Mutations in an antibody Fv directed at a Hymenobacter HMA domain-containing protein

The binder, an antibody Fv, covers a set of β-strands and a neighboring helix on an HMA domain-containing protein from Hymenobacter, a surface that mixes nonpolar and charged side chains. All structures and binding effects described here are predicted by calculation rather than measured.

Target sequence: MTTPTPDPAAHLSQIVRYSLQLPAMVDPASLATVRTLLMDHHLVVDRVVPGEALVASATSSDPDWPAIKLALQEAGYPLIHTTTVDD

Starting design: VH: QVQLVQSGAEVKKPGSSVKVSCKASGYTITDHNLSWVRQAPGQGLEYLGIIFVYQDVTNYNEKFKGRVTITADKSTSTAYMELSSLRSEDTAVYYCARQGFYITAEEGGLSVWGQGTMVTVSS VL: DVVMTQSPLSLPVTLGQPASISCRSSQSLVDSSGYSRLYWFQQRPGQSPRRLIYEGSNRASGVPDRFSGSGSGTDFTLKISRVEAEDVGVYYCMQDKGFTSTFGQGTKLEIK

The predicted pose of the binder on its target:
């Protein structure tokens, strides 16, 4: 029995995008570190700028916010606030 | 220097499939995303979809109704686009392009394009 | 889907004269970080497209300074201050604010 193939087009085109407020993330090295960390937690990264990351879930499941928050805090980039973004 | 080199032209019959390759050089393929765009003769550009290479996640233009599959082989730095159930209206030049959705460089949008692959679908 | 509408679709221009191409989007292209997710491409006859302008107004490396992009929100303009023979081709705007990018219809620039 085969498992159904996910439909990434329907998944990404209709999912919630998130703005993550990360005030400690301010220089190029921290942008790169946080980008990789977010991608390792099953997020696609739309944009990373000083203080903010724009992301969406890379899967059909909601992001694992407890794990993401912990990983960010342990890396030195505490997640202060998450806002859903239109579109 | 960053370069995308695509496989050669193909002639296909209706109902068959085509798989076009896109070899990346001059950068680490997992550091960026890769998209496919096509252009029918005399017509404009049409976006097919994208692969987020690091996460191995794809997003497709709904118009293609599950006929398109985009993959990447990290070990050979090569992406692929396969279009199945070909029709005569699928005759087009198919381009791969590097697409940035990040800020680590000025290279946002479709910054680097392959040379294009002509796919002709005829009976 | 974000609809991108270009005008004009055909643009005959006298050598040395300015040219202007408009692109309008069905929704704002400014992302939550304040960047315009709008790009301009040039496709010369028989060639692959190349990026001219990124983020609404920034010239890509190697693009002559006679090309400029302007606008914000939903209305964007590509200008060529003095058209040269090598500028013949089709020009496209594109948005990437969503994960499915969309192009305008294209504007064919010709020397009359």
């Amino acid at each position: 029995m085969t498992t159904p193939t996910p439909d990434p087009a329907a998944h990404l085109s209709q999912i919630v995008r998130y703005s993550l407020q990360l005030p400690a993330m301010v220089d190029p090295a921290s942008l790169a570190t946080v980008r990789t960390l977010l991608m390792d937690h099953h997020l696609v990264v739309d944009r990373v700028v000083p203080g903010e990351a724009l992301v969406a879930s890379a899967t059909s499941s909601d992001p694992d916010w407890p794990a993401i928050k912990l990983a960010l805090q342990e890396a030195g980039y505490p997640l202060i606030h998450t806002t859903t973004v239109d579109d | 220097q960053v370069q995308l080199v695509q496989s050669g032209a193909e002639v296909k019959k209706p109902g068959s499939s085509v798989k076009v390759s896109c070899k990346a050089s001059g950068y680490t393929i997992t550091d960026h995303n890769l998209s496919w765009v096509r252009q029918a003769p005399g017509q404009g550009l049409e976006y097919l979809g994208i692969i987020f290479v690091y996460q191995d996640v794809t997003n497709y233009n709904e118009k293609f109704k599950g006929r398109v599959t985009i993959t990447a082989d990290k070990s050979t730095s090569t992406a692929y686009m396969e279009l199945s159930s070909l029709r005569s209206e699928d005759t087009a030049v198919y381009y791969c392009a590097r697409q940035g959705f990040y800020i680590t460089a000025e290279e946002g949008g479709l910054s680097v394009w392959g040379q294009g692959t002509m796919v002709t679908v005829s009976s | 889907d974000v609809v991108m509408t270009q005008s004009p679709l055909s643009l005959p221009v006298t050598l040395g004269q300015p040219a202007s191409i408009s692109c309008r989007s069905s929704q704002s292209l400014v992302d939550s970080s304040g960047y315009s997710r709008l790009y301009w491409f040039q496709q010369r006859p028989g060639q692959s497209p190349r990026r001219l302008i990124y983020e609404g107004s920034n010239r890509a490396s190697g693009v002559p300074d006679r090309f400029s992009g302007s606008g914000s929100g939903t209305d964007f303009t590509l200008k060529i201050s003095r058209v040269e023979a090598e500028d013949v081709g089709v020009y496209y705007c594109m948005q990437d604010k969503g994960f499915t990018s969309t192009f305008g219809q294209g504007t064919k620039l010709e020397i009359k």

Numbering is sequential along each chain. Binder residues are labeled VH or VL, and unlabeled residues belong to the target. Each round mutates the parent sequence, the best design up to that point, and is compared with it.

Round 1 combines VH N59W with VL S33D. VH Asn59 rests against Leu12, while VL Ser33 touches Val49 and hydrogen-bonds to Glu52. The calculation favors the pair, which is carried forward. The tryptophan reaches Ile15 and Val44 as well as Leu12, the aspartate forms a salt bridge with Arg47 despite lying near Glu52, and VL Asp31 switches from Arg47 to Arg17. Wider nonpolar contact, the new charge pairing or both may be responsible.

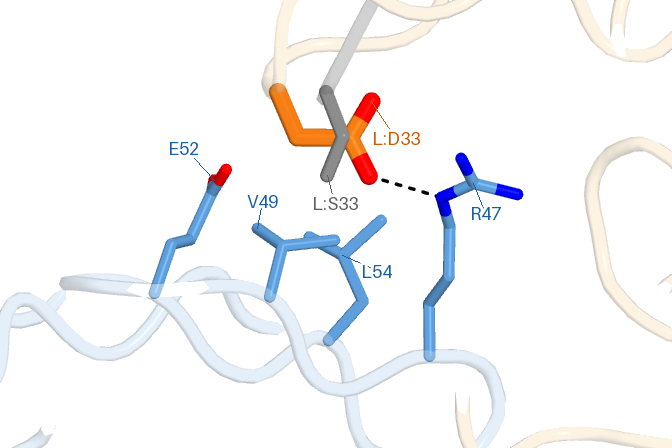
VL S33D is shown with the old side chain in gray, the new one in orange, and target Arg47, Val49, Glu52 and Leu54 in blue. Dashes in these pictures mark polar contacts in a single prediction; the description keeps to bonds found in a majority of the models.

Round 2 makes VL F99N, replacing a ring that lies against Arg17, Val44, Val45, Asp46 and Ala56. The mutation is strongly disfavored. Asparagine offers only a hydrogen bond to the Leu12 backbone, probably a poor exchange for broad coverage of the strands.

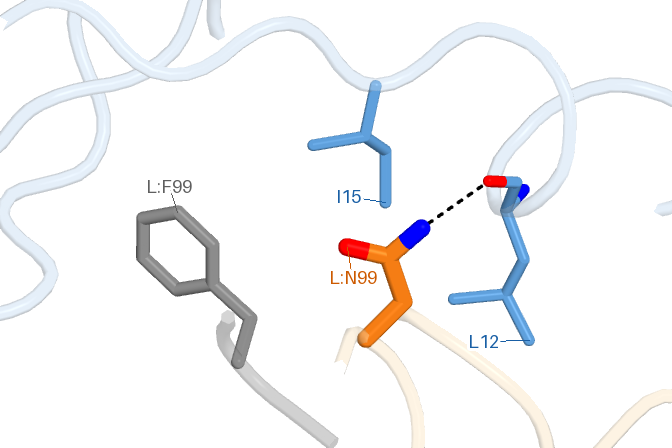
VL F99N appears near Leu12 and Ile15, with the old binder laid onto the new pose.

In round 3, VH F52Y adds a hydroxyl to a ring touching Val44. The calculation disfavors it by a wide margin. Tyrosine still touches Val44, so the contacts do not explain the loss.

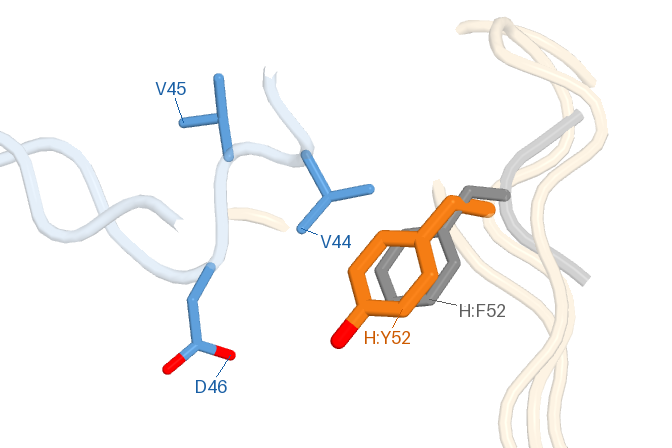
VH F52Y is shown beside Val44, Val45 and Asp46.

Round 4 joins VH F101L to VL R37E/G98Q. VH Phe101 leans on Arg35, VL Arg37 pairs with Asp46 close to Arg17 and Arg47, and VL Gly98 grazes Arg17, Asp46 and Asp87. The set is heavily disfavored, and no reliable complex emerges. Glutamate facing Asp46 may turn attraction into repulsion, although the three effects cannot be separated.

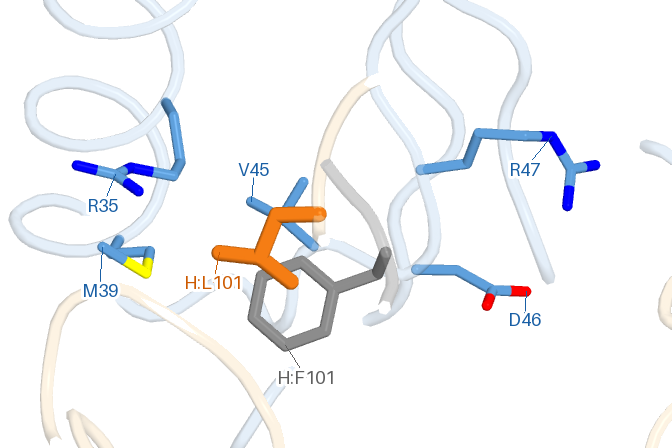
VH F101L is drawn with Arg35, Met39 and Val45.

Round 5 tests VH Y54L, where the tyrosine lies on helix residues Met39 and Asp40 and hydrogen-bonds to the latter. Leucine is strongly disfavored, leaving the binder's placement uncertain. Nonpolar bulk alone apparently cannot replace the ring and its hydroxyl.

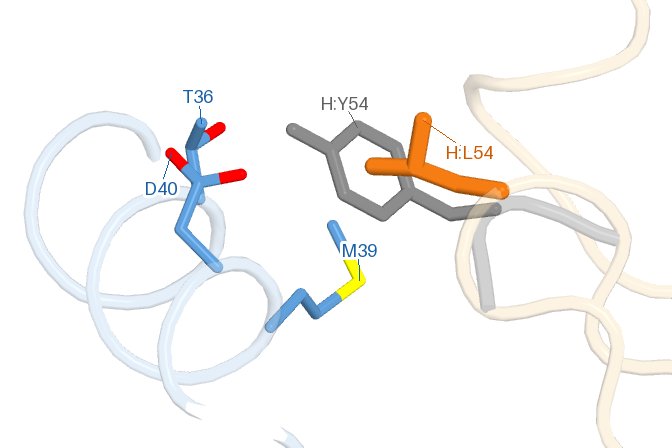
VH Y54L is overlaid on the parent pose beside Thr36, Met39 and Asp40.

Round 6 changes the same tyrosine with VH Y54E and adds VL Y39R at a residue that skims Arg47. The calculation sharply disfavors the pair and yields no dependable pose. Besides removing the ring, the mutations may bring like charges near Asp40 and Arg47.

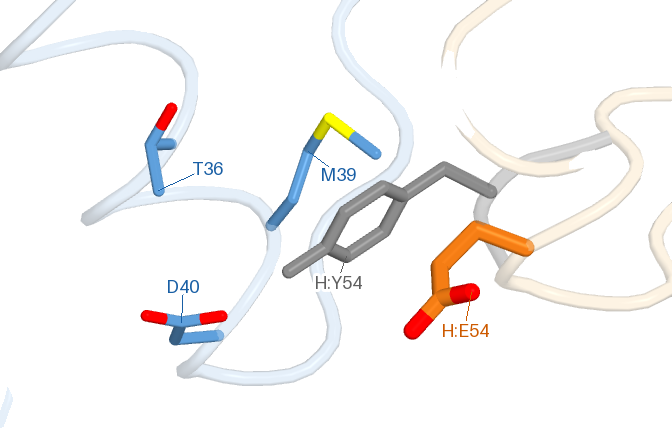
VH Y54E is shown with Thr36, Met39 and Asp40.

Round 7 makes VH Y54I and VL Y39R/T100V, altering both tyrosines and a threonine that touches Leu12. This combination is greatly disfavored, with no trustworthy binding geometry. Judging from round 5, losing VH Tyr54 could be enough.

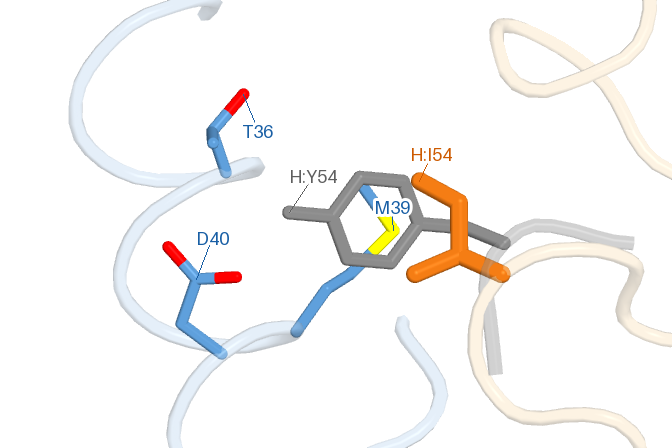
VH Y54I is placed on the parent pose near Thr36, Met39 and Asp40.

Round 8 introduces VH Y54L/Y102D/I103F. Besides the tyrosine on Met39 and Asp40, it replaces VH Tyr102, which grazes Leu31, Ala32 and Arg35, and VH Ile103, which grazes Leu31 and Val48. The calculation strongly disfavors the variant and cannot place it reliably. Since VH Y54L alone does the same, little follows about the other mutations.

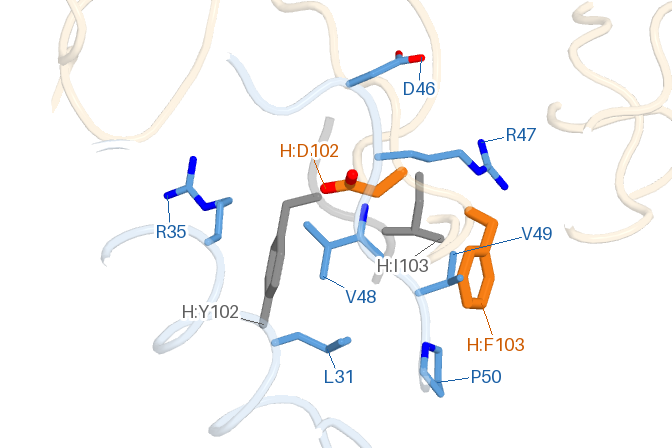
VH Y102D/I103F is overlaid on the parent pose near Leu31, Arg35 and Val48.

Round 9 pairs VH F101K with VL S32W. The phenylalanine contacts Arg35, and the serine touches Val85 and hydrogen-bonds to Glu52. The result is heavily disfavored. Lysine puts a positive charge beside Arg35, while tryptophan spreads over Arg47, Val49, Glu52 and Leu54 without the hydrogen bond. Either cost may outweigh a new salt bridge between VL Lys97 and Asp87.

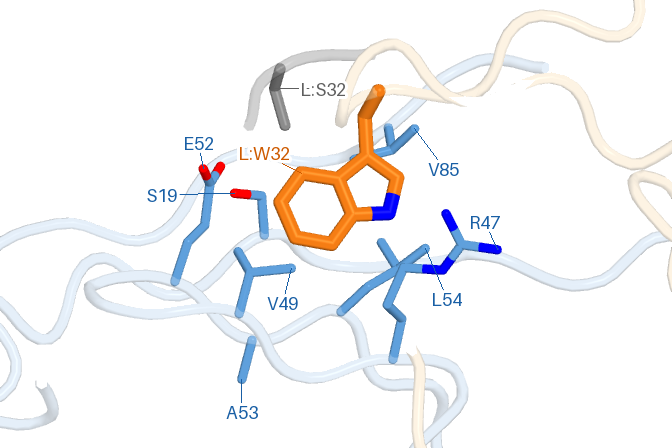
VL S32W is shown among Arg47, Val49, Glu52 and Leu54.

Round 10 applies VH W59Y and VL D33W/E55W. VH Trp59 covers Leu12, Ile15 and Val44, and both VL acids form salt bridges with Arg47. The calculation disfavors the set by a large margin, finding no convincing pose. Depriving Arg47 of both partners is a plausible cause, though the changes in bulk may also matter.

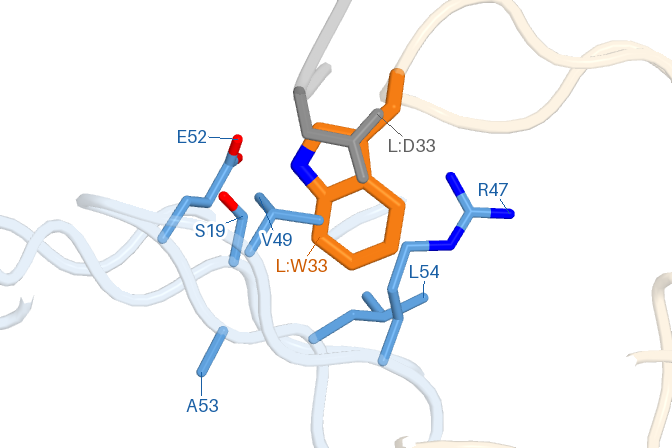
VL D33W appears with Arg47, Val49 and Glu52.

Round 11 combines VH F101L/Y102S with VL S101H. VH Phe101 rests on Arg35, VH Tyr102 skims the helix, and VL Ser101 has no consistent target contact. Favored by the calculation, this variant becomes the parent sequence. Leucine touches Val45 as well as Arg35, serine grazes Arg47 and Val48, and histidine makes no lasting contact. VH Asp31 loses its backbone hydrogen bond to Arg35, and VL Asp31 nears the like-charged Asp87. Smaller side chains may suit this VH loop, but no single mutation can be credited.

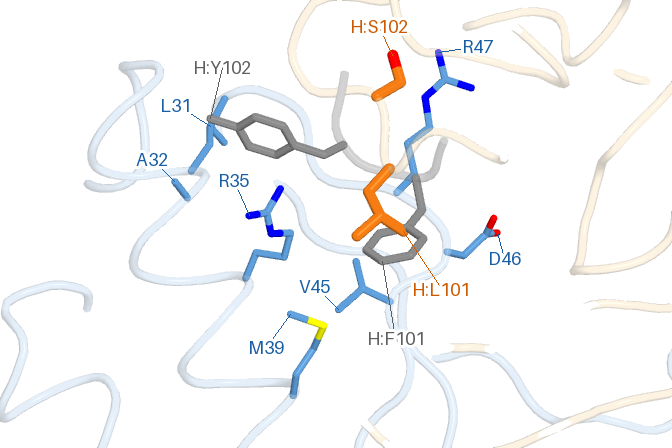
VH F101L/Y102S is drawn with Leu31, Arg35, Val45 and Arg47.

Round 12 makes VH A105G at a residue in marginal contact with Arg47. The calculation is indifferent, and the parent sequence stays. Glycine is equally peripheral, suggesting that the methyl group contributes little.

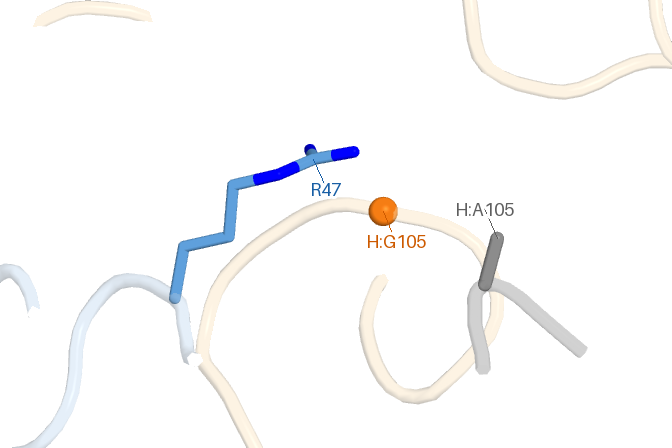
VH A105G appears near Arg47, with the old binder laid onto the new pose.

In round 13, VH I103T replaces a side chain that now rests on Leu31. It is neither favored nor disfavored and is not kept. Threonine preserves the contact, so either β-branched residue seems adequate.

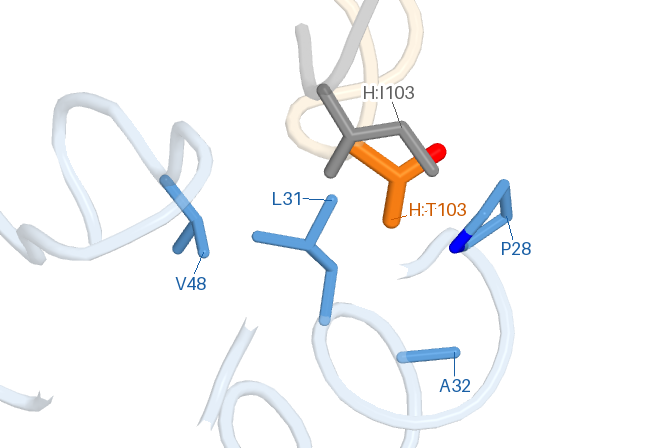
VH I103T is shown with Pro28, Leu31, Ala32 and Val48.

Round 14 tests VH L101D, where leucine touches Arg35 and Val45. The calculation favors aspartate, which enters the parent sequence. It only grazes Arg35, but VH Asp31 regains its backbone hydrogen bond to that residue. Although no salt bridge appears, negative charge near Arg35 may help, consistent with the lysine variant of round 9.

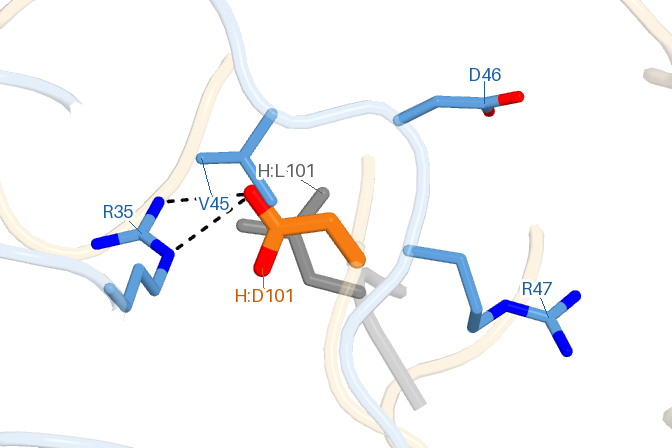
VH L101D is shown near Arg35, Val45, Asp46 and Arg47.

Round 15 couples VH W59T with VL F99K. Both rings touch Ile15 and Val44, and the phenylalanine also meets Arg17, Val45, Asp46 and Ala56. The pair is strongly disfavored. The binder shifts, leaving threonine on Leu12 and lysine on Ser13, and VH Tyr54 no longer rests on Asp40. Uncovering the nonpolar patch probably costs more than VH Gln55 gains at Leu43 and Ala58.

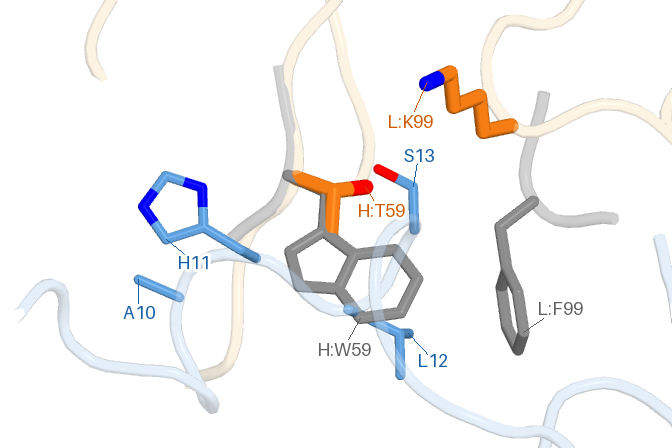
VH W59T and VL F99K appear near Leu12 and Ser13, with the old binder laid onto the new pose.

Round 16 introduces VH S102F at a serine that brushes Leu31 and Val48. The calculation shows no clear preference, so serine remains. The ring scarcely reaches Val48, suggesting that size matters little here.

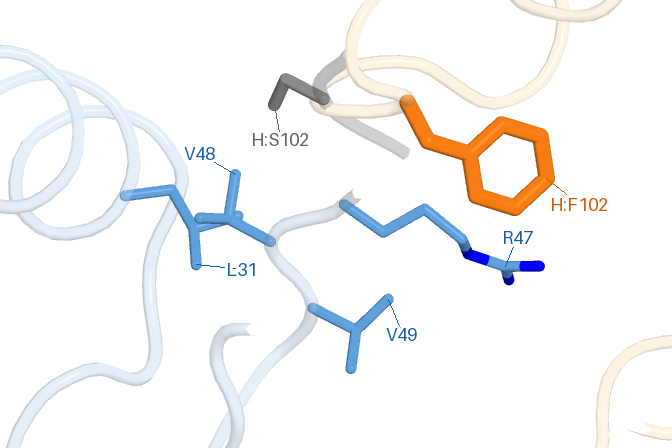
VH S102F is drawn with Leu31, Arg47, Val48 and Val49.

Round 17 makes VH W59N and VL D33S/G98E. The tryptophan covers Ile15 and Val44, the aspartate pairs with Arg47, and the glycine skims Arg17, Asp46 and Asp87. The calculation sharply disfavors the set. Asparagine touches only Leu12, serine hydrogen-bonds to Glu52, glutamate makes little contact, and VL Asp31 returns from Arg17 to Arg47. Undoing round 1 likely contributes, though VL G98E may share the cost.

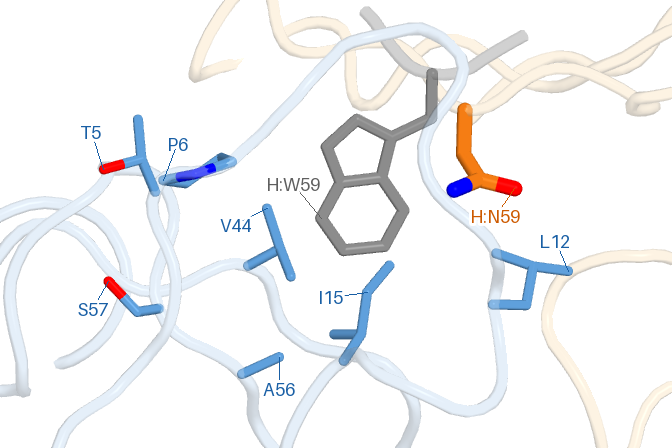
VH W59N is shown with Leu12, Ile15 and Val44.

Round 18 combines VH T58H with VL S32K/R37N. VH Thr58 lacks a regular target contact, VL Ser32 hydrogen-bonds to Glu52, and VL Arg37 pairs with Asp46. The variant is heavily disfavored. In a shifted pose, the new side chains merely brush Pro8, Asp86 and Arg47, respectively. Losing the two polar links is the likely reason.

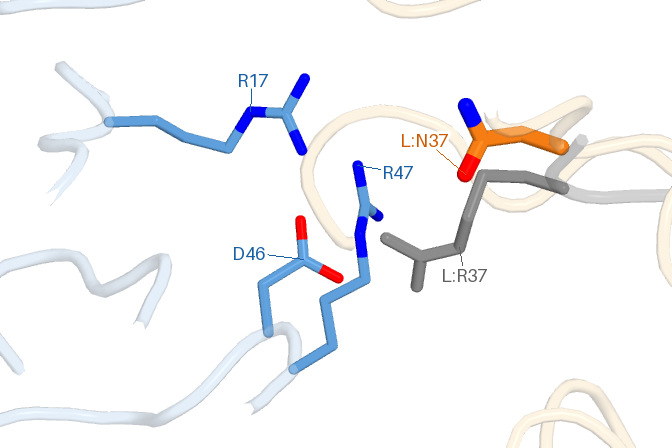
VL R37N appears beside Arg17, Asp46 and Arg47.

The best design comes from round 14. It carries VH N59W/F101D/Y102S and VL S33D/S101H, has a confidently predicted interface, and is strongly favored over the start by the calculation.

Final design: VH: QVQLVQSGAEVKKPGSSVKVSCKASGYTITDHNLSWVRQAPGQGLEYLGIIFVYQDVTWYNEKFKGRVTITADKSTSTAYMELSSLRSEDTAVYYCARQGDSITAEEGGLSVWGQGTMVTVSS VL: DVVMTQSPLSLPVTLGQPASISCRSSQSLVDSDGYSRLYWFQQRPGQSPRRLIYEGSNRASGVPDRFSGSGSGTDFTLKISRVEAEDVGVYYCMQDKGFTHTFGQGTKLEIK

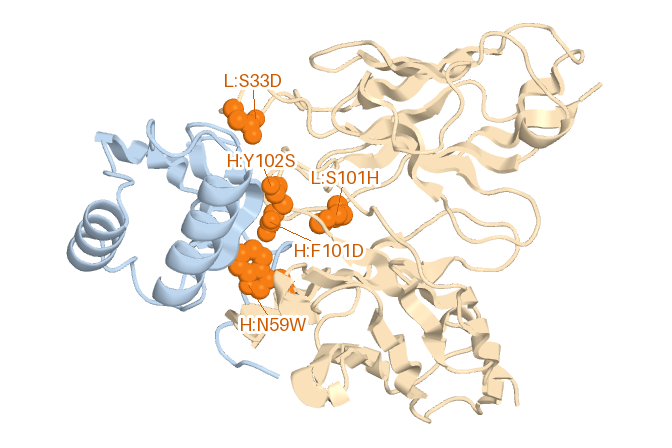
The final complex is shown with the target in pale blue, the binder in pale orange, and side chains that differ from the start as orange spheres.

The predictions favor aromatic coverage of the strands around Ile15 and Val44, supplied by VH Trp59, VH Phe52 and VL Phe99, together with VH Tyr54 on the helix at Met39 and Asp40. Around this core they favor complementary polar groups: VL Asp33 and VL Glu55 for Arg47, VL Asp31 for Arg17, VL Arg37 for Asp46, VL Ser32 for Glu52, and VH Asp101 near Arg35. The evidence is firmest at VH 52, 54 and 101 and VL 99, each mutated alone, while VH 102, 103 and 105 tolerate the single mutations tried. The predictions argue against replacing the core rings with aliphatic or polar side chains, adding a hydroxyl at VH 52, or removing the partners of Asp46 and Arg47.